# Mutating a minibinder against a Klebsiella LamG-like protein

The target is a LamG-like jellyroll fold domain-containing protein from Klebsiella pneumoniae, possibly a single domain of it. The site comprises two largely hydrophobic stretches of strand, their neighbouring loops and a helix.

Target sequence: LSGLSFLTAFRLSAVDVFQYVLDCRDLTPGTGHGYAITFNPAGQRLELRVGWPDGSQGIYFQEGKTIVAGQWYVACGVISPNRNHKLTLSDGTAIAASPTGYLANVAGSPLMLGASAAGSSMLKGDIGFFGAWGNEFSAGDITNAIALGTSIMTGRGETV

Starting binder, 64 residues: MYVRIDPEKIGENYEFLIDLSDPKSPILIVYTDSDDESDLDSLSIEAVDEDGTKVRVKIVRKKI

Predicted starting complex, target first:
């Protein structure tokens, strides 16, 4: 597995409820893996969640960064086979997972945009696009990807 | 709205973009240098709008 990188744009219409931007976790004990992007109202914050083989998960966020209702964000995620996962946002948010989890692309593990893998805690908001690449982005790639995603959204008349 | 993508090839042999600028008319764009038309048959995608109604996803191949 050579890693995975993705790019998405989202905005939240409500910031008072736990909700998913995306989820592809399988937390079955013994084979746990996958990742999610969640919004947690308890700190008004975005979280990167990464599954562990024992069925638990790591939850990572940047202190002091909040999501504002109605604001578009472009998010670039990197899922690394060396566990150096990252989630970088257009507002300067920089979330880094400790090297503490496994992530593998597993047959039959769907990617859900706008809800949990089980279809719950649905996004109250919009997703503008989602794209993925089968490689681990460098820091320069992340910068370029966010610029690309921002350009996509401003080309539609949105402010990022 | 949510979009469920169930392709085992996410992040392996494909680059793709799901355009949700119109949530009632989502478009999946698959970028590939492959001539193998059957690769698209392994993609499973379902979209549900904010009213809970299933919507058809248009799939477009762009050769690179």
């Amino acid at each position: 597995l050579s890693g995975l990188s993705f790019l998405t744009a989202f905005r939240l219409s409500a910031v008072d409820v736990f909700q998913y931007v995306l989820d592809c976790r399988d937390l079955t004990p013994g084979t746990g893996h996958g990742y999610a992007i969640t919004f947690n109202p308890a700190g008004q914050r975005l979280e990167l969640r990464v599954g562990w083989p024992d069925g638990s998960q790591g939850i990572y966020f940047q202190e002091g960064k909040t999501i504002v209702a109605g604001q578009w964000y472009v998010a670039c995620g990197v899922i690394s086979p060396n566990r150096n996962h990252k989630l970088t946002l257009s507002d300067g948010t920089a979330i880094a997972a400790s090297p503490t989890g496994y992530l593998a692309n597993v047959a039959g593990s769907p990617l859900m945009l706008g809800a949990s893998a089980a279809g719950s805690s649905m996004l109250k908001g919009d997703i503008g696009f989602f794209g993925a690449w089968g490689n681990e982005f460098s820091a320069g790639d992340i910068t370029n990807a966010i610029a690309l995603g921002t350009s996509i959204m401003t080309g539609r008349g949105e402010t990022v | 709205m949510y979009v469920r993508i169930d392709p085992e090839k996410i992040g392996e042999n494909y680059e793709f973009l799901i355009d949700l600028s119109d949530p009632k008319s989502p478009i999946l764009i698959v970028y590939t240098d492959s001539d193998d038309e059957s690769d698209l048959d392994s993609l499973s995608i379902e979209a549900v709008d904010e009213d809970g109604t299933k919507v058809r996803v248009k799939i477009v191949r762009k050769k690179i």

The binder's first strand pairs with the backbone of target L111 and L113, while its second strand and the following loop pair with target G128, F130 and A132. All structures and binding outcomes here are computed predictions, not measurements. Each step mutates the working design, meaning the best so far, and is compared with it.

## I10P, E15M and I18L

Binder loop residue I10 touches target L111 and hydrogen-bonds to N105 through its backbone. On the second strand, E15 rests on target W133 and I18 pairs with target F130. Should I10P, E15M and I18L go into affinity maturation?

No; together they are predicted to undermine binding, and the starting design stays. The variant cannot be placed reliably on the target, and no single mutation can be blamed.

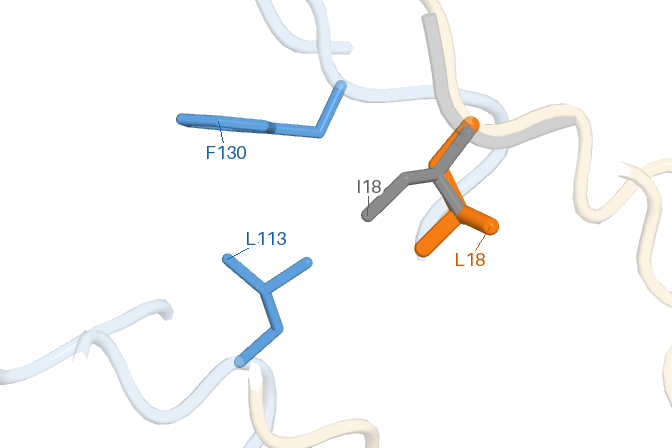
I18L beside target L113 and F130, with the old side chain gray, the new one orange and target residues blue. In every panel, a dashed line is a polar contact in that particular model; a bond that most other predictions lack is treated as absent in the text.

## F16L

On the binder's second strand, F16 lies against target F130 and A132 and shares a backbone hydrogen bond with A132. If the binder carried F16L, would binding get stronger?

No, it is predicted to weaken instead. The new contacts are uncertain, but leucine may fit this hydrophobic patch less well than the ring does.

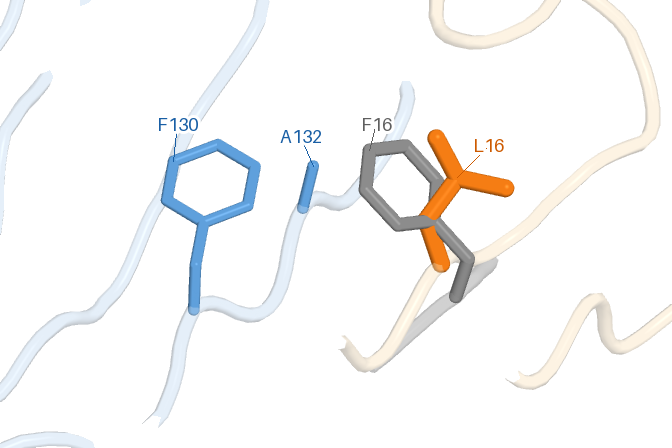
F16L with target F130 and A132.

## D19N

Binder D19, at the end of the second strand, forms a salt bridge with R156 on the target's helix. Is D19N an upgrade?

No, a predicted downgrade, with no dependable bound structure. Asparagine is about the size of aspartate but uncharged, so lost attraction to the arginine is the likely cause.

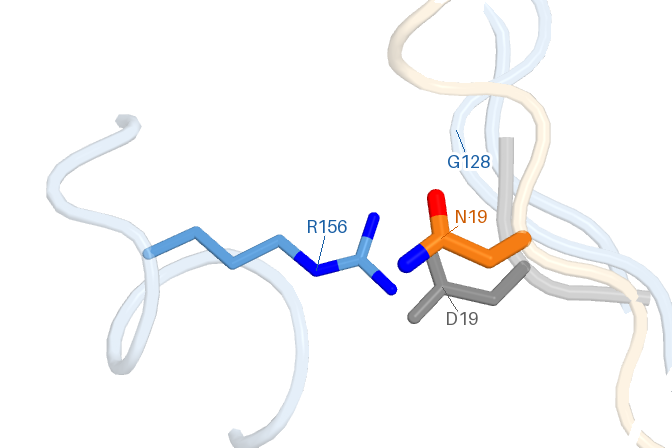
D19N with target G128 and R156.

## L17F

Binder L17, midway along the second strand, rests against target F129. Does L17F do anything to binding at all?

Yes, it greatly strengthens predicted binding, and it enters the working design. F17 keeps the contact with target F129 and also reaches I152 on the helix. The larger, flat side chain probably fills hydrophobic space between strand and helix that leucine leaves open.

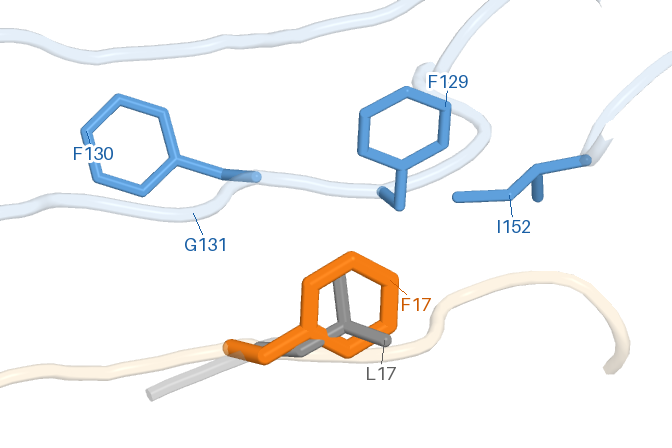
L17F among target F129, F130, G131 and I152.

## I10P and L20M

Binder I10 now has no steady partner. L20, in the loop after the second strand, touches target I127 and pairs with the backbone of G128. What would you expect from I10P with L20M?

Expect roughly unchanged binding, so neither is kept. P10 only grazes target A107 and G108, and M20 repeats leucine's contacts, apparently adding little.

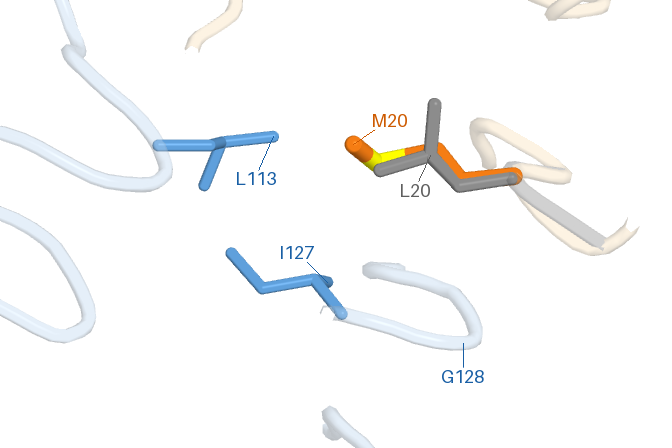
L20M with target L113, I127 and G128.

## L20M

Here only binder L20, the partner of target I127 and G128, changes. Is L20M alone a gain or a loss?

Seemingly a loss, by the prediction. M20 retains both the packing and the backbone hydrogen bond, so the contacts explain neither the decline nor its absence alongside I10P.

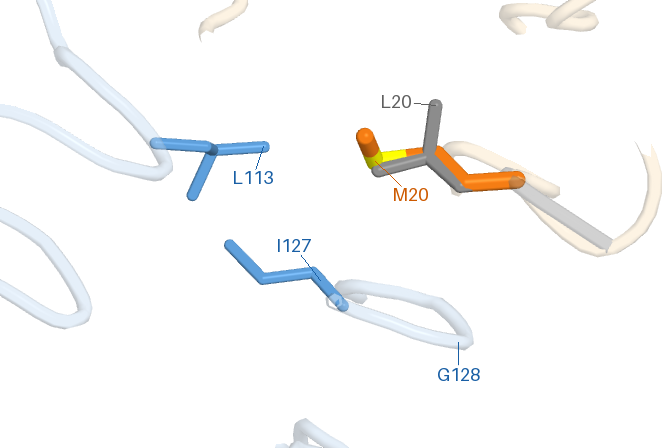
The single mutation L20M near target L113, I127 and G128.

## F17K

Binder F17 contacts target F129 and I152. Should F17K be taken into affinity maturation?

No; it is predicted to undermine binding severely, and no trustworthy pose emerges. Lysine would bring a charge to a hydrophobic spot while giving up the ring's broad surface, which probably accounts for the loss.

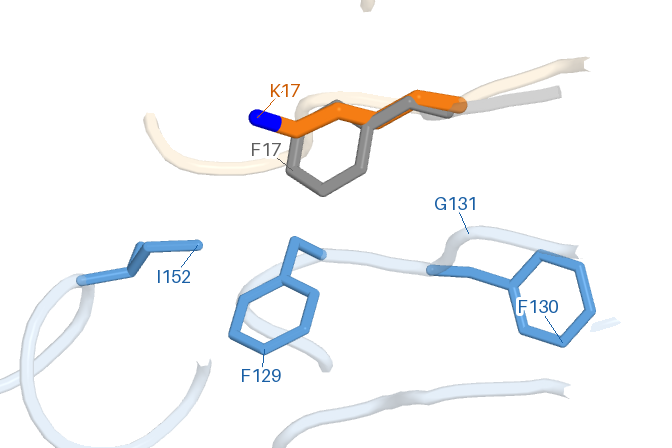
F17K among target F129, F130, G131 and I152.

## I10V, E15N and L20F

Binder I10 lacks a lasting contact, E15 leans on target W133, and L20 meets target I127 and G128. With I10V, E15N and L20F, would binding get stronger?

No, predicted binding stays about the same, and so does the working design. V10 remains unengaged, while N15 keeps target W133 and adds a hydrogen bond to the backbone of G134. F20 retains its backbone bond and spreads over target L113, I127, G128 and F129. Extra contacts need not bring a net gain.

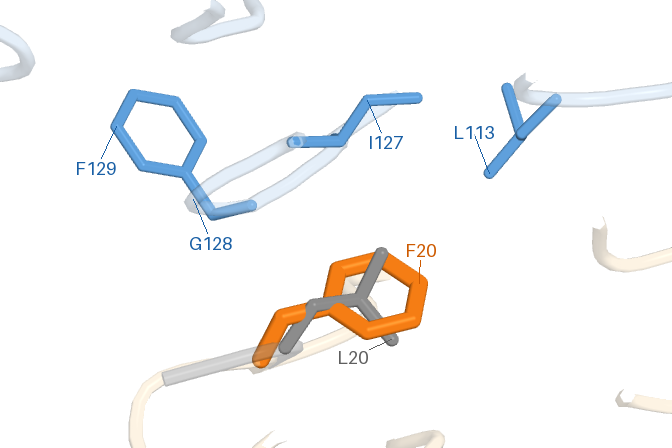
L20F with target L113, I127, G128 and F129.

## F17P, D19E and L20V

Binder F17 touches target F129 and I152, D19 pairs with the charge of target R156, and L20 sits against target I127. Are F17P, D19E and L20V together an upgrade?

No, a large predicted downgrade, leaving the binder's placement unresolved. Proline is a plausible culprit, since it removes the ring and suits strands poorly, but the other two mutations may contribute.

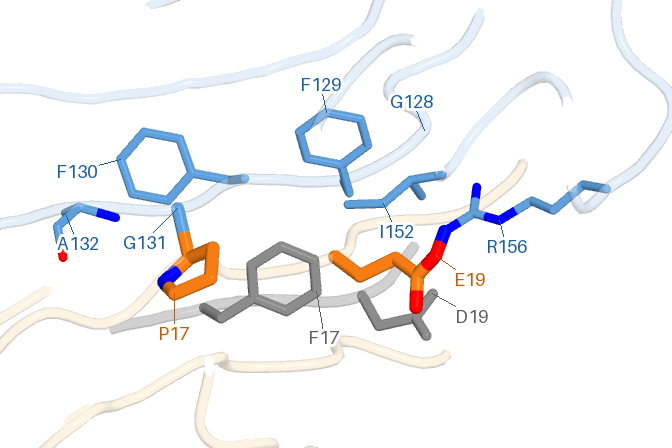
F17P and D19E with target G128 through A132, I152 and R156.

## D6G, E15K and L20R

Binder D6, on the first strand, brushes target P110, while E15 and L20 lie against target W133 and I127 respectively. Does combining D6G, E15K and L20R do anything to binding?

Yes, it sharply weakens predicted binding, and the new contacts cannot be read with confidence. Glycine may loosen the strand, arginine may suit its hydrophobic neighbours poorly, or the shift toward positive charge may repel target R156. This step cannot separate those possibilities.

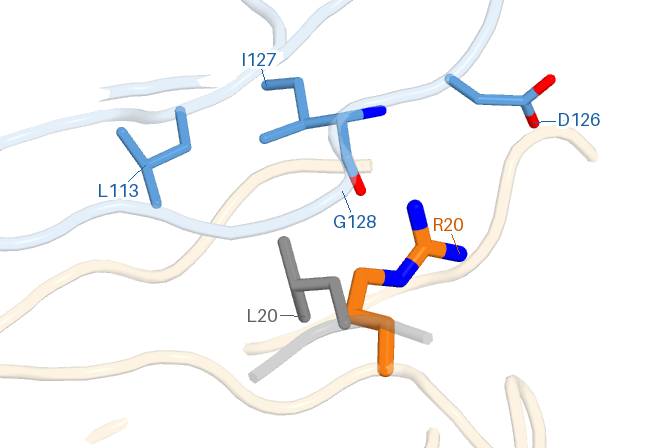
L20R, overlaid on the earlier design's pose, with target L113, D126, I127 and G128.

## K9H, I45V and V60I

Binder K9 lies in a loop, I45 on the fourth strand and V60 on the fifth, none in steady contact with the target. What would you expect from K9H, I45V and V60I?

Expect stronger binding, probably; all three join the working design. The new residues make no steady contacts either, so the interface offers no explanation. An effect on the binder's own fold is possible.

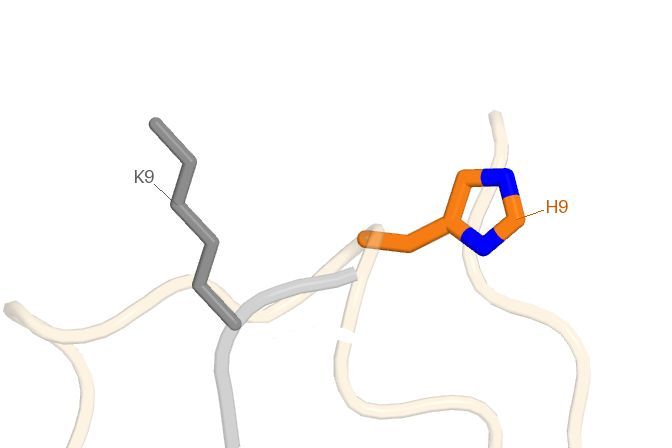
K9H, with the old binder overlaid on the new pose and no target residue near enough to draw.

## R4K and I18L

On the binder's first strand, R4 lies across target P110 and M112. Binder I18 both touches target F130 and pairs with its backbone. Is R4K with I18L a gain or a loss?

Seemingly neither; the prediction is a wash, and the pair is set aside. K4 keeps both partners, perhaps because lysine also has a long aliphatic stem. L18 loses the packing against target F130 but retains the backbone bond.

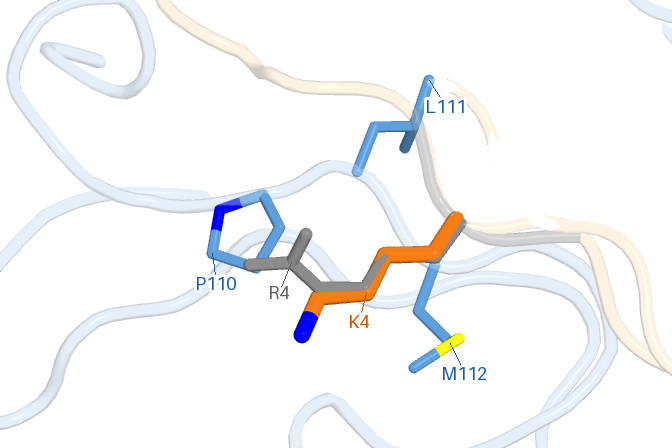
R4K with target P110, L111 and M112.

## F16I

Binder F16 now touches target L111, F130 and A132, with a backbone bond to A132. Should F16I go into affinity maturation?

It is optional; predicted binding seems unaffected, and F16 stays. I16 keeps the backbone bond but packs against target F130 alone. A ring thus seems dispensable here, and leucine's earlier loss may reflect its different branching or the different working design.

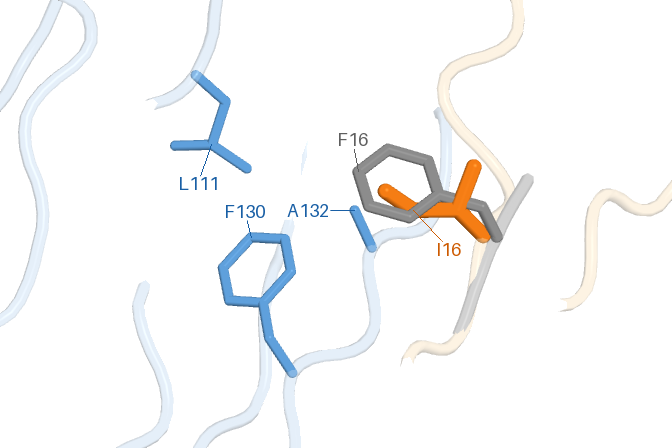
F16I with target L111, F130 and A132.

## Y2R and E8P

Binder Y2, on the first strand, covers target M112, G114 and A115, and loop residue E8 touches target G108. If the binder carried Y2R and E8P, would binding get stronger?

Yes, it is predicted to, and both are carried forward. R2 keeps tyrosine's partners and adds target M122, P8 settles against target A107, S109 and P110, and binder I5 regains its packing against target L111. Arginine's reach and proline's stiffening of the loop could each help, but neither is tested alone.

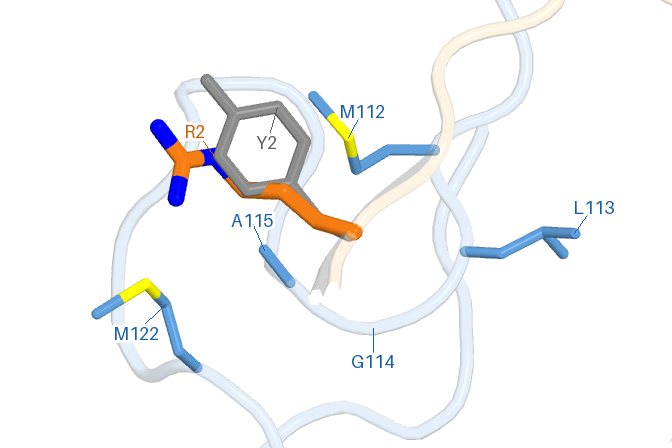
Y2R with target M112, L113, G114, A115 and M122.

## F16I and L20M

Binder F16 rests on target F130 and A132, and L20 on target I127. Is F16I with L20M an upgrade?

No, more of a predicted sidegrade, and it is not adopted. I16 keeps target F130 but gives up packing against A132, while M20 matches leucine's contacts. Both backbone bonds survive, which may explain the tolerance.

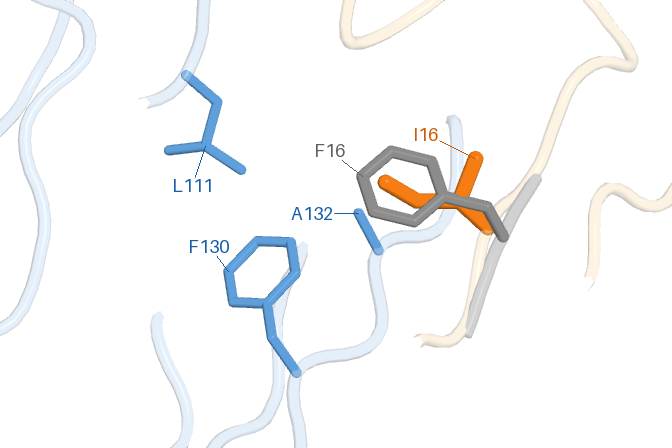
F16I near target L111, F130 and A132.

## L20M and L28F

Binder L20 meets target I127 and G128, whereas L28, on the third strand, has no regular target partner. Do L20M and L28F together do anything to binding?

Not really; they are neutral in the prediction and are left out. M20 keeps the same partners, F28 stays unengaged, and binder I5 picks up target L113 without evident net benefit.

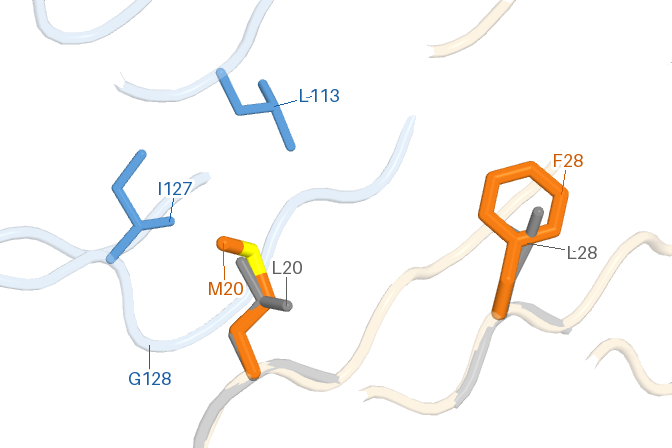
L20M and L28F, with target L113, I127 and G128.

## H9T and D19R

Binder loop residue H9 now leans on target L4, and D19 holds its salt bridge to target R156. What would you expect from H9T with D19R?

Expect much weaker binding. T9 only skims target L1, and R19 puts a positive charge beside target R156. Binder P8 also loses its packing against target P110, as does F16 against target F130 and A132. Charge repulsion is the likely cause, consistent with D19N, though H9T may share the blame.

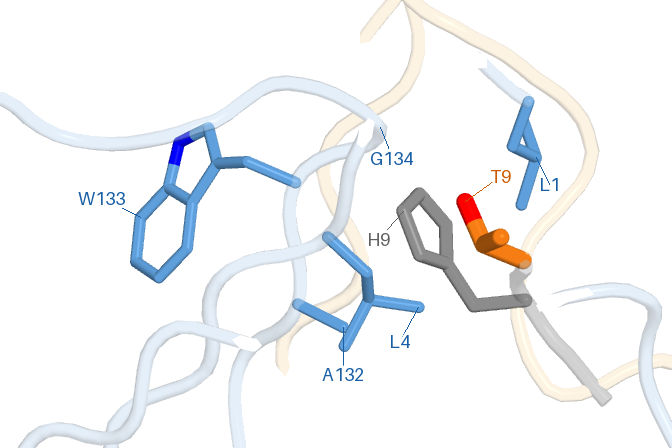
H9T with target L1, L4, A132, W133 and G134.

## M1R

M1, at the binder's amino terminus, lightly brushes target L113 and G114. Is M1R a gain or a loss?

Seemingly a loss in computed binding. R1 makes only glancing contact with target L113, G114 and I127, and binder R2 loses target M122. Adjacent arginines may repel each other and unsettle this end of the strand.

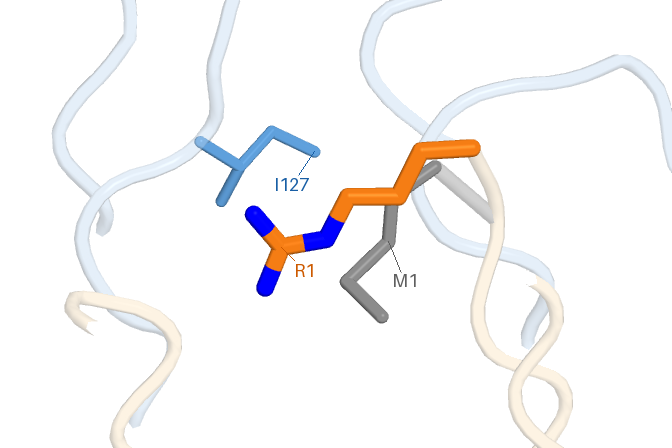
M1R with target I127.

## E15D and L20F

Binder E15 lies against target W133, and L20 meets target I127 and G128. Should E15D and L20F go into affinity maturation?

They are optional; modelled binding seems unaffected, and the working design stands. D15 keeps target W133 and bonds to the backbone of G134, while F20 adds packing against target L113, G128 and F129. As with the earlier combination containing E15N and L20F, the added contacts bring no clear benefit.

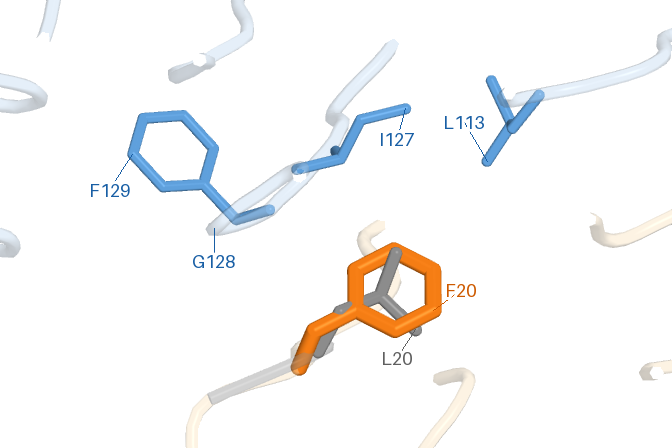
L20F near target L113, I127, G128 and F129.

## The resulting design and what the target wants

The best design carries Y2R, E8P, K9H, L17F, I45V and V60I. It is predicted to bind far better than the start, with a confidently modelled interface.

Final sequence: MRVRIDPPHIGENYEFFIDLSDPKSPILIVYTDSDDESDLDSLSVEAVDEDGTKVRVKIIRKKI

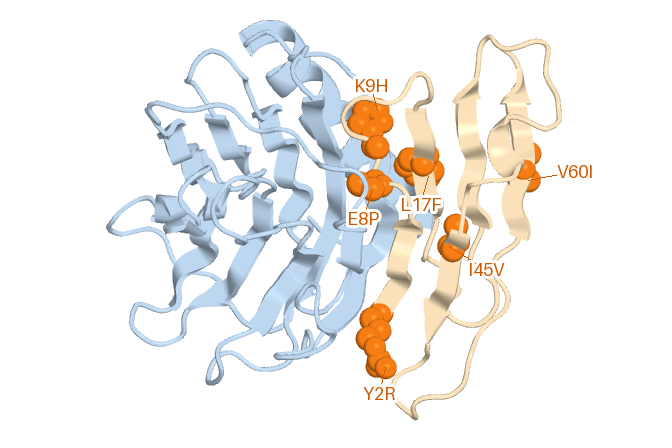
The whole final complex, with the target pale blue, the binder pale orange and side chains that differ from the start as orange spheres.

The predictions favor a binder that pairs backbones along both target stretches: binder V3 and I5 with target L113 and L111, and binder F16, I18 and L20 with target A132, F130 and G128. The clearest side-chain preferences are an aromatic ring at binder position 17, spanning target F129 and I152, and aspartate at 19, facing target R156.

Elsewhere on the binder, they favor phenylalanine or isoleucine at 16 and a hydrophobic residue at 20, where leucine suffices. Arginine at 2 and proline at 8 are favored as a pair against the target's loops, and H9, V45 and I60 as an unexplained group. Positions 4, 15 and 18 tolerate conservative changes in some combinations.

The predictions argue against lysine or proline at 17, removing or reversing the charge at 19, and arginine at 1. Leucine at 16 and methionine at 20 also lose ground when introduced alone, and arginine at 20 is suspect, though never isolated.